# Tuning an antibody Fv against a DUF3024 protein

The starting design was an antibody Fv modelled against a DUF3024 domain-containing protein from Pseudonocardia.

Target: MPMPKEYQPLLSRWCAERVPEQARGSLQVAYTIHGDEITIVERRPPTYPELNSAWSATPVARLRYNAPEKGLWRIYLPTGGDEPGWKRYDHSPASTLEPLLDEIAADPTSIFWG

Starting design: VH: QVQLQESGPGLVKPSETLSLTCTVSGFSVSAYNSHWVRQAPGKGLEWLGVIRRSGSTNYNTPFTSRLTISVDTSKNQFSLKLSSVTAADTAVYYCARGYNGGFGHWGQGTLVTVSS VL: EIVLTQSPDFQSVTPKEKVTITCRASQSVDFLLHWYQQKPDQSPKLLIKHASELLSGIPSRFSGSGSGTDFTLTINSLEAEDAATYYCQQRNQLPLTFGQGTKLEIK

Folding the sequences together gives this model.
């Protein structure tokens, strides 16, 4: 099922809102879209820029558009190091996109942001 | 290098307020969630609460009426206040940085004794 | 509140032996279980997150396994420096909780 293009401005604004003004030089929140999945990442400057100048991209959450749930999304958590798996976040039911973004932002168990 | 360090009085009288500050360096307190954990002498670890980079807080159930966690971004510090202390609040208090699902960096810990 | 019960509370161990520590949760914590090591007079040190993900810089003799309610930390060839107290922690729901600890001593 194709993803509505209007989600891109929503996700861009939501990601920008995750970063306090004081942290903008050392933290970014970004998203990628691949098929029916949205992946939220945190990006931070390299610890040793002389060795690696690229900012990191650490997965925070994935939203998966699930066809059996008829246009509903679910949140998934990363489950591993270099080859991350994804496991369903069971504290939220399947839902439209915005309530799930709200859940990730609120982070009620401190699992998404730490 | 990432560092956290607790500071505050080591002795607090019963019924008064225990007040501690965690000073961080090598990162901005505004870019991470900040936690407090304590350990009574000879006992295990007890999570006290969190202040998120959003400013929101959550406290462990026994402490919801007595605990306040706050942040001062200008000093790169976050703080703990625990009111109405008793001898049961005697413990080593740790601050910890939340990142990537875990507590990867901790302060050295500071012992606070509640005694007359 | 999720209660974590570790076994054993205490174990006296010989270097080079395999050591197994268990953590049982009162309800499912999925994979959201971490292990910390605490040596005397030191802060806890995160060893393993998400049940089995070994942190960078932790010796490969440490491993973790389990999901749901039953979890295991294994030290495959104990070194003297591994004498410490080990704690499991769940992050599936607030309040965050720790197990009561398992103390390992060298014989």
């Amino acid at each position: 099922m194709p993803m509505p293009k209007e989600y891109q401005p929503l996700l861009s604004r939501w990601c920008a809102e995750r970063v306090p003004e004081q942290a903008r030089g050392s933290l970014q929140v970004a998203y990628t879209i691949h098929g029916d999945e949205i992946t939220i990442v945190e990006r931070r400057p390299p610890t040793y820029p002389e060795l690696n100048s690229a900012w990191s991209a650490t997965p925070v959450a994935r939203l998966r558009y699930n066809a059996p749930e008829k246009g509903l999304w679910r949140i998934y958590l990363p489950t591993g190091g270099d080859e991350p798996g994804w496991k369903r976040y069971d504290h939220s039911p399947a839902s439209t996109l915005e309530p799930l973004l709200d859940e990730i932002a609120a982070d009620p168990t401190s699992i998404f942001w730490g | 290098q990432v560092q956290l360090q607790e500071s505050g009085p080591g002795l607090v009288k019963p019924s008064e307020t225990l007040s501690l500050t965690c000073t961080v360096s090598g990162f901005s307190v505004s870019a991470y969630n900040s936690h407090w954990v304590r350990q009574a002498p000879g006992k295990g670890l007890e999570w006290l609460g969190v202040i998120r980079r959003s400013g929101s807080t959550n406290y462990n159930t026994p402490f919801t009426s007595r605990l306040t966690i706050s942040v001062d971004t200008s000093k790169n510090q976050f703080s703990l206040k625990l009111s109405s202390v008793t001898a049961a609040d005697t413990a080593v208090y740790y601050c910890a940085r939340g990142y990537n699902g875990g507590f990867g960096h901790w302060g050295q810990g500071t012992l606070v004794t509640v005694s007359s | 509140e999720i209660v974590l019960t570790q076994s054993p509370d205490f174990q006296s161990v010989t270097p080079k032996e395999k050591v197994t520590i268990t953590c049982r949760a009162s309800q499912s914590v999925d994979f959201l279980l971490h292990w910390y090591q605490q040596k005397p007079d030191q802060s806890p040190k995160l060893l393993i997150k998400h049940a089995s993900e070994l942190l960078s810089g932790i010796p490969s003799r440490f491993s973790g396994s389990g999901s749901g309610t039953d979890f295991t930390l294994t030290i495959n060839s104990l070194e003297a420096e591994d004498a410490a107290t080990y704690y499991c922690q769940q992050r599936n729901q607030l309040p965050l909780t720790f197990g009561q600890g398992t103390k390992l001593e060298i014989k």

HC and LC mark the binder's heavy and light chains, numbered sequentially rather than by an antibody scheme. All structures and outcomes here were computed, and none has been tested in the laboratory.

HC N33 and HC H35 hydrogen-bonded to the backbone of the target's last residue, G114, while HC R52 and LC R91 bonded to the loop leading up to it. HC A31, HC Y32 and HC Y99 gathered around target R44, and HC R53 formed a salt bridge with target E42. LC F31 and LC L32 both rested against target L77.

## The heavy chain at the target's C-terminus and R44

The first candidate, HC R52->A + HC R53->V, came out far behind the starting design in the prediction. HC R52 had bonded to target S110 and the D107 backbone, while HC R53 had lain against target P20 and W113 besides pairing with E42. Small nonpolar side chains cannot replace those polar links, and the model found no reliable placement for the Fv. The cost of each change was not separable.

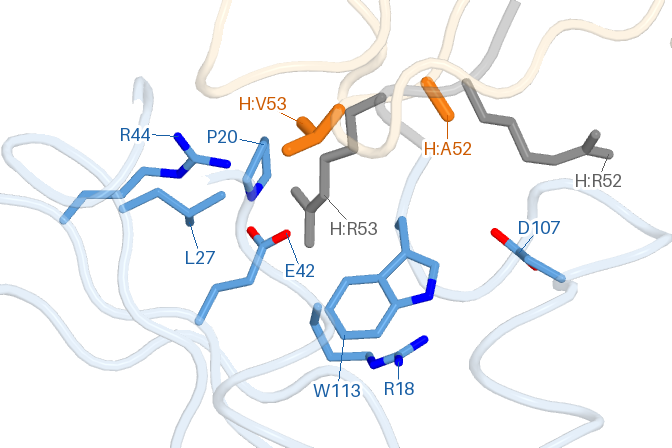
HC R52->A + HC R53->V near target E42, D107 and W113, with old side chains gray, new ones orange and target residues blue. Only one of the repeated predictions is pictured each time, with dashes for its possible hydrogen bonds; the discussion ignores those that don't recur across predictions.

HC H35->S made the Fv much less likely to bind, by the model. The histidine had bonded to the backbone of target G114, and with serine no dependable complex emerged. Serine can form hydrogen bonds too, but was probably too short to make this one.

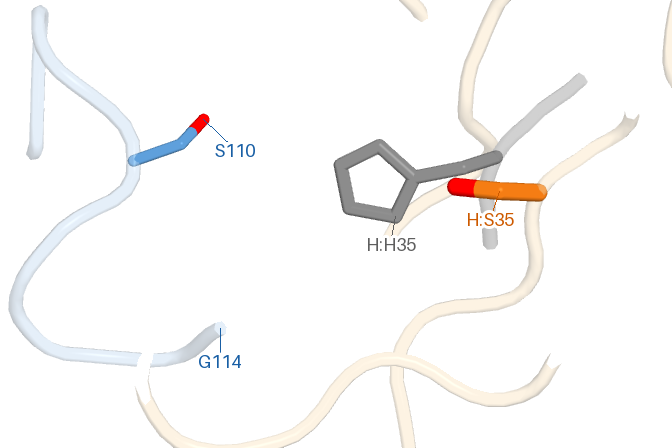
HC H35->S beside target S110 and G114.

HC S30->M left the prediction about level. Serine had only grazed target P20, Q22 and A23, whereas methionine settled against the first two. Light-chain contacts were both gained and lost, and the extra packing brought no net benefit, so the change was not kept.

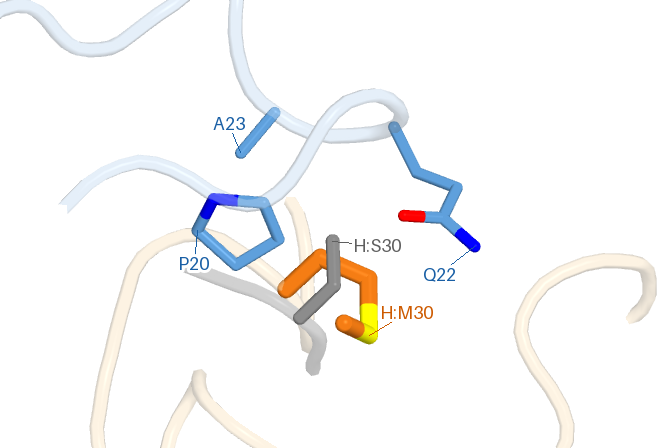
HC S30->M beside target P20, Q22 and A23.

For HC Y32->F, the predicted effect was negative. The ring still lay against target R44, but the hydrogen bond to it disappeared. Since the two residues differ only by a hydroxyl, that bond is the likeliest explanation, although some light-chain contacts also shifted.

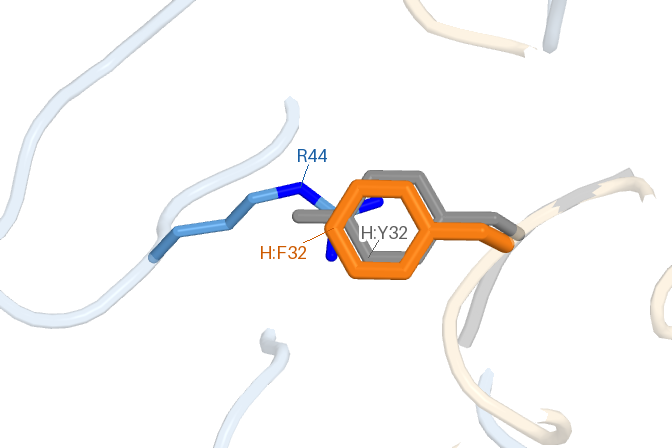
HC Y32->F next to target R44.

HC G98->N fell far behind in the prediction. Glycine had just brushed target W113 and G114, and with asparagine the Fv could not be placed reliably. There may have been no room for a side chain, or the loop may have needed glycine's backbone freedom. The starting sequence remained the working design.

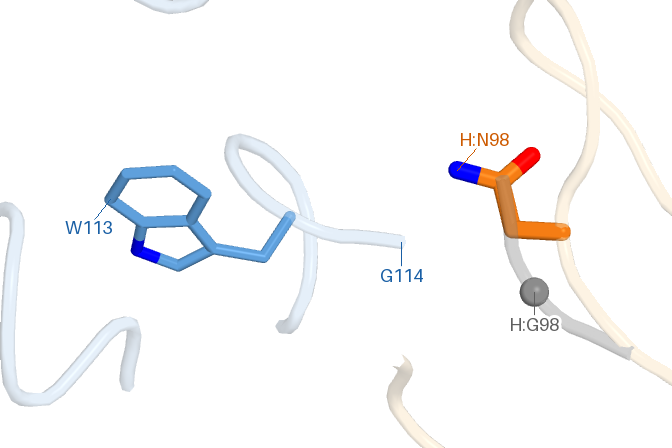
HC G98->N near target W113 and G114.

## The third heavy-chain loop and the light-chain face

HC N100->H + HC G101->S + LC F31->L came out ahead in the prediction and became the working design. Where asparagine had skimmed target T58, HC H100 hydrogen-bonded to target E42 and the F112 backbone, plausibly because its ring offers polar atoms with a different reach. HC S101 made no lasting contact, and LC L31 gave up the phenylalanine's packing. Elsewhere, LC E53 gained a bond to the target G81 backbone. The histidine looked the likeliest contributor, but this candidate did not isolate it.

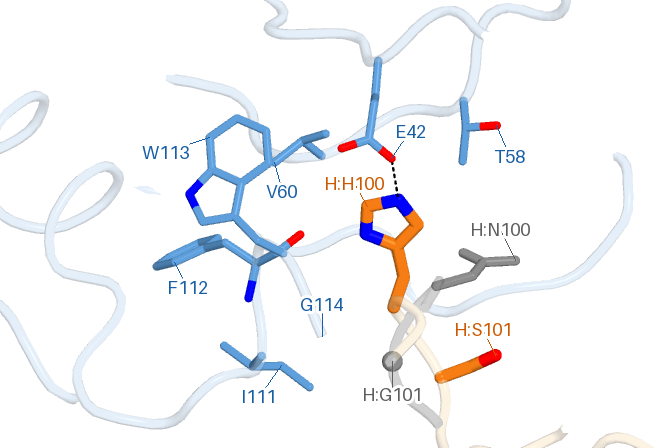
HC N100->H + HC G101->S among target E42, T58, I111 and F112.

The predicted effect of HC N33->G + LC L32->A + LC L96->V was strongly negative. These changes removed the side chain that had held target G114, shortened the one against target I111 and trimmed a third that had no regular contact. No credible complex remained, and the loss could not be assigned to any one change.

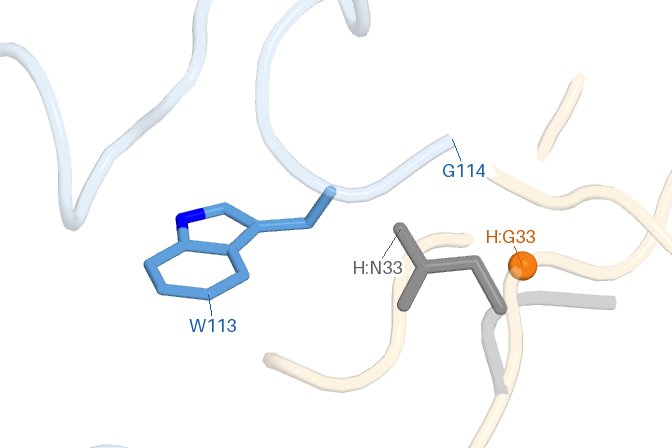
HC N33->G beside target W113 and G114.

With HC Y32->F + HC H100->N + LC E53->Q, the model judged binding less likely. The restored asparagine leaned on target T58 and made neither of the histidine's bonds. HC F32 packed against target R44, as tyrosine had in this working design, while LC Q53 touched target G80 and G81 without the backbone bond. Exchanging hydrogen bonds for packing appeared to be a poor trade.

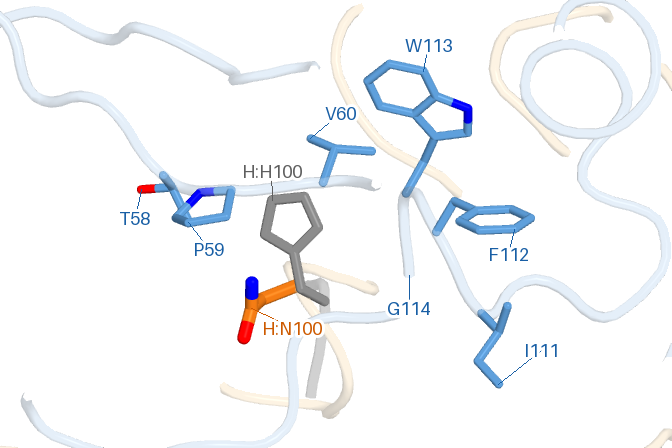
HC H100->N near target T58, V60 and F112.

LC E53->Q + LC R91->Q + LC Q93->S was roughly neutral in the prediction and was not carried forward. The glutamines preserved the bonds to the backbones of target G81 and S110, and the serine only grazed target T109. This suggested that a neutral hydrogen-bond donor could stand in for the charged LC R91.

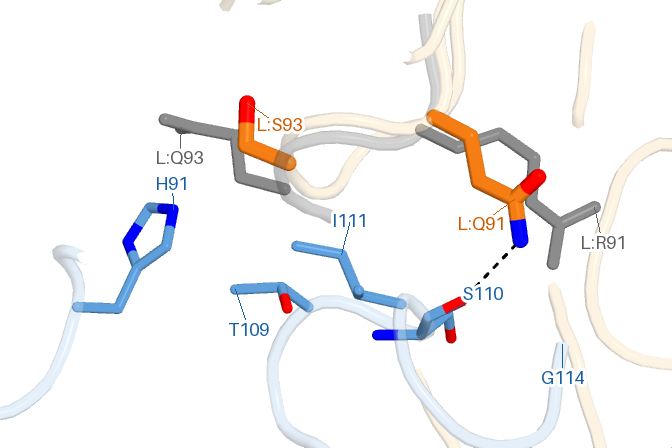
LC R91->Q + LC Q93->S around target T109, S110 and G114.

HC H100->L came out behind the working design in the prediction. Leucine rested on target T58, and the bonds to target E42 and F112 were gone. A new salt bridge between LC D30 and target K87 did not make up the difference. This single change supported the idea that histidine's polar ring was useful here.

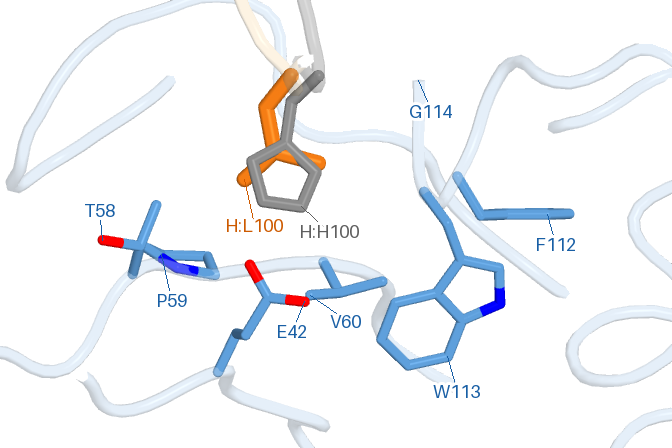
HC H100->L among target E42, T58 and F112.

By the model, HC S30->R + LC L32->F + LC R91->T was far less likely to bind. No trustworthy arrangement was found, so there were no new contacts to interpret. Phenylalanine may have crowded target I111, threonine may have fallen short of target S110, or arginine may have fitted poorly near target Q22.

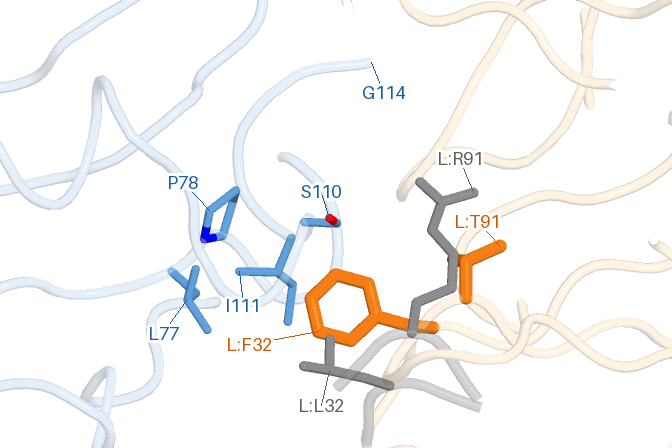
LC L32->F + LC R91->T near target L77, S110 and I111.

## The patches around target L27 and G80

HC A31->S + LC E53->L + LC R91->L had a large negative predicted effect. Alanine had packed against target L27 and bonded through its backbone to target R44, and serine kept neither interaction. LC L53 lay against target G80 without the G81 bond, while LC L91 lost hold of target S110 and G114. Several sites weakened together, leaving the main cause uncertain.

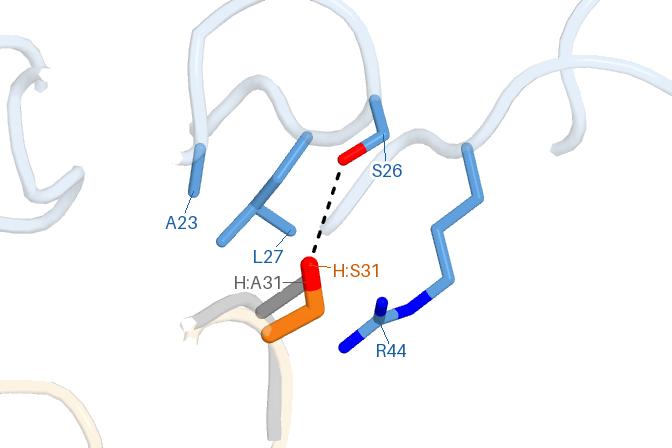
HC A31->S beside target A23, L27 and R44.

On its own, HC A31->K finished far behind in the prediction, and the Fv had no well-defined position. A long, positively charged side chain probably suited neither the nonpolar target L27 nor the equally positive R44, both of which alanine had contacted.

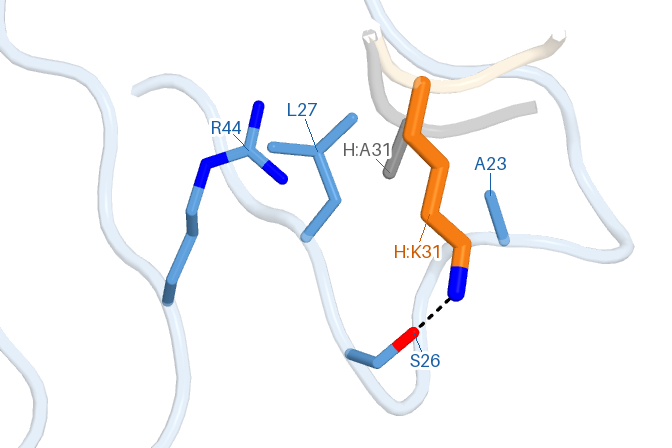
HC A31->K near target S26, L27 and R44.

The predicted effect of HC A31->L + LC R91->L was negative. HC L31 retained the packing with target L27 and the backbone bond to R44, although HC R53 lost its own contact with L27. LC L91 again failed to bond to target S110. Since glutamine had kept that bond in a neutral candidate, its absence was a plausible cause, but neither leucine was tested alone.

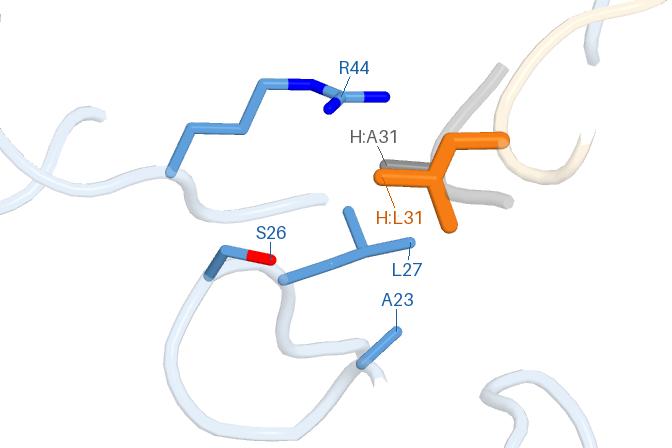
HC A31->L among target A23, S26, L27 and R44.

HC S30->A + LC L31->F was more likely to bind, by the model, and became the working design. Alanine packed against target Q22, which serine had only brushed. The restored phenylalanine covered target T79 and K87, and neighbouring LC D30 formed a salt bridge with that lysine. Methionine had reached target Q22 earlier without benefit, so the aromatic ring may have mattered more, though the pair was not separated.

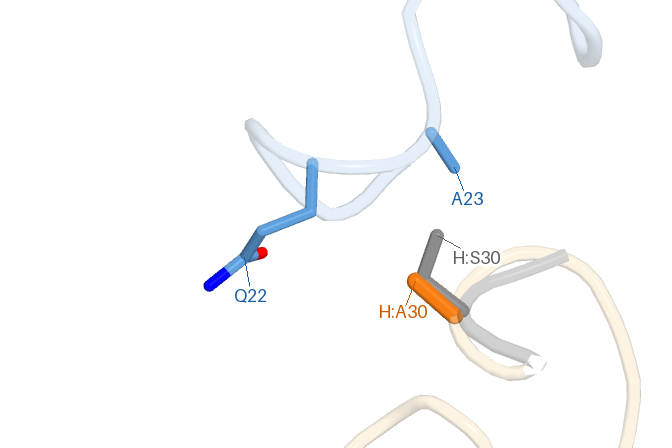
HC S30->A beside target Q22 and A23.

LC E53->L moved ahead in the prediction and was kept. In this working design glutamate had simply rested against target G80. Leucine did the same, while LC H50 gained a bond to the target T79 backbone. A nonpolar side chain may cover glycine more cheaply than a charged one, which must shed water. The same change had appeared earlier in a candidate that fell far behind, showing how companions and background can obscure a useful change.

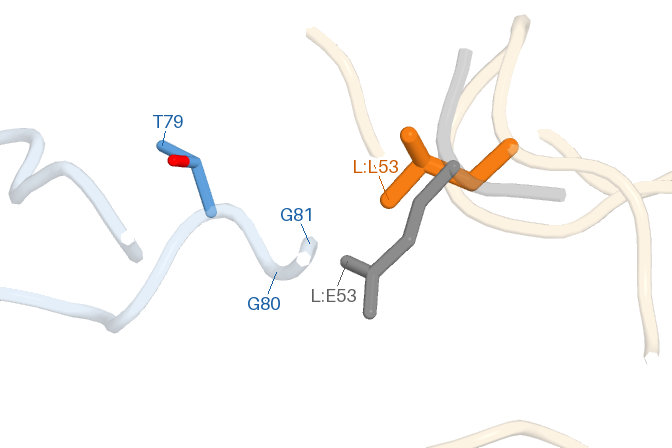
LC E53->L next to target T79, G80 and G81.

## The whole interface

That candidate was the best overall, far ahead of the start in the prediction and with a confidently modelled interface. It carried HC S30->A + HC N100->H + HC G101->S + LC E53->L, with LC F31 back as it began.

Final design: VH: QVQLQESGPGLVKPSETLSLTCTVSGFSVAAYNSHWVRQAPGKGLEWLGVIRRSGSTNYNTPFTSRLTISVDTSKNQFSLKLSSVTAADTAVYYCARGYHSGFGHWGQGTLVTVSS VL: EIVLTQSPDFQSVTPKEKVTITCRASQSVDFLLHWYQQKPDQSPKLLIKHASLLLSGIPSRFSGSGSGTDFTLTINSLEAEDAATYYCQQRNQLPLTFGQGTKLEIK

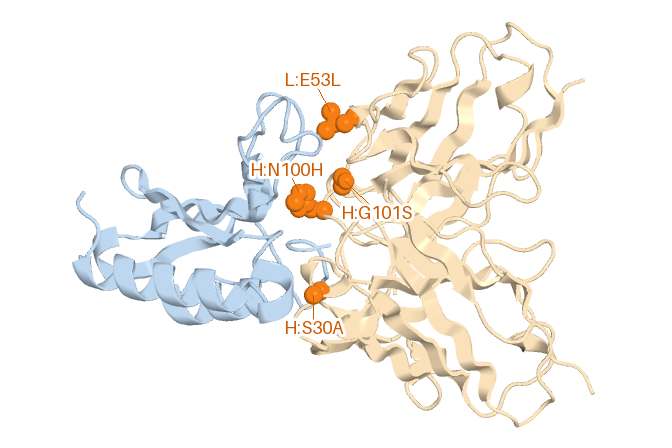
The final complex, with the target pale blue, the binder pale orange and side chains differing from the start as orange spheres.

The predictions favored a polar grip on the target's C-terminal stretch: HC N33 and HC H35 at G114, HC R52 at D107 and S110, and a long donor, arginine or glutamine, at LC position 91. They preferred histidine at HC position 100, although neither it nor LC R91 was among the final model's main contacts. Around target L27, E42 and R44, they favored the small HC A31, the hydroxyl-bearing HC Y32 and the charged HC R53. On the light chain, they favored aromatic F31 over target T79 and K87, acidic D30 beside that lysine, and leucines at positions 32 and 53 against target I111 and G80.

The predictions argued against shortening HC H35, replacing HC G98 with a residue as large as asparagine, putting a long positive side chain at HC position 31, and exchanging the heavy chain's hydrogen-bonding side chains for nonpolar ones.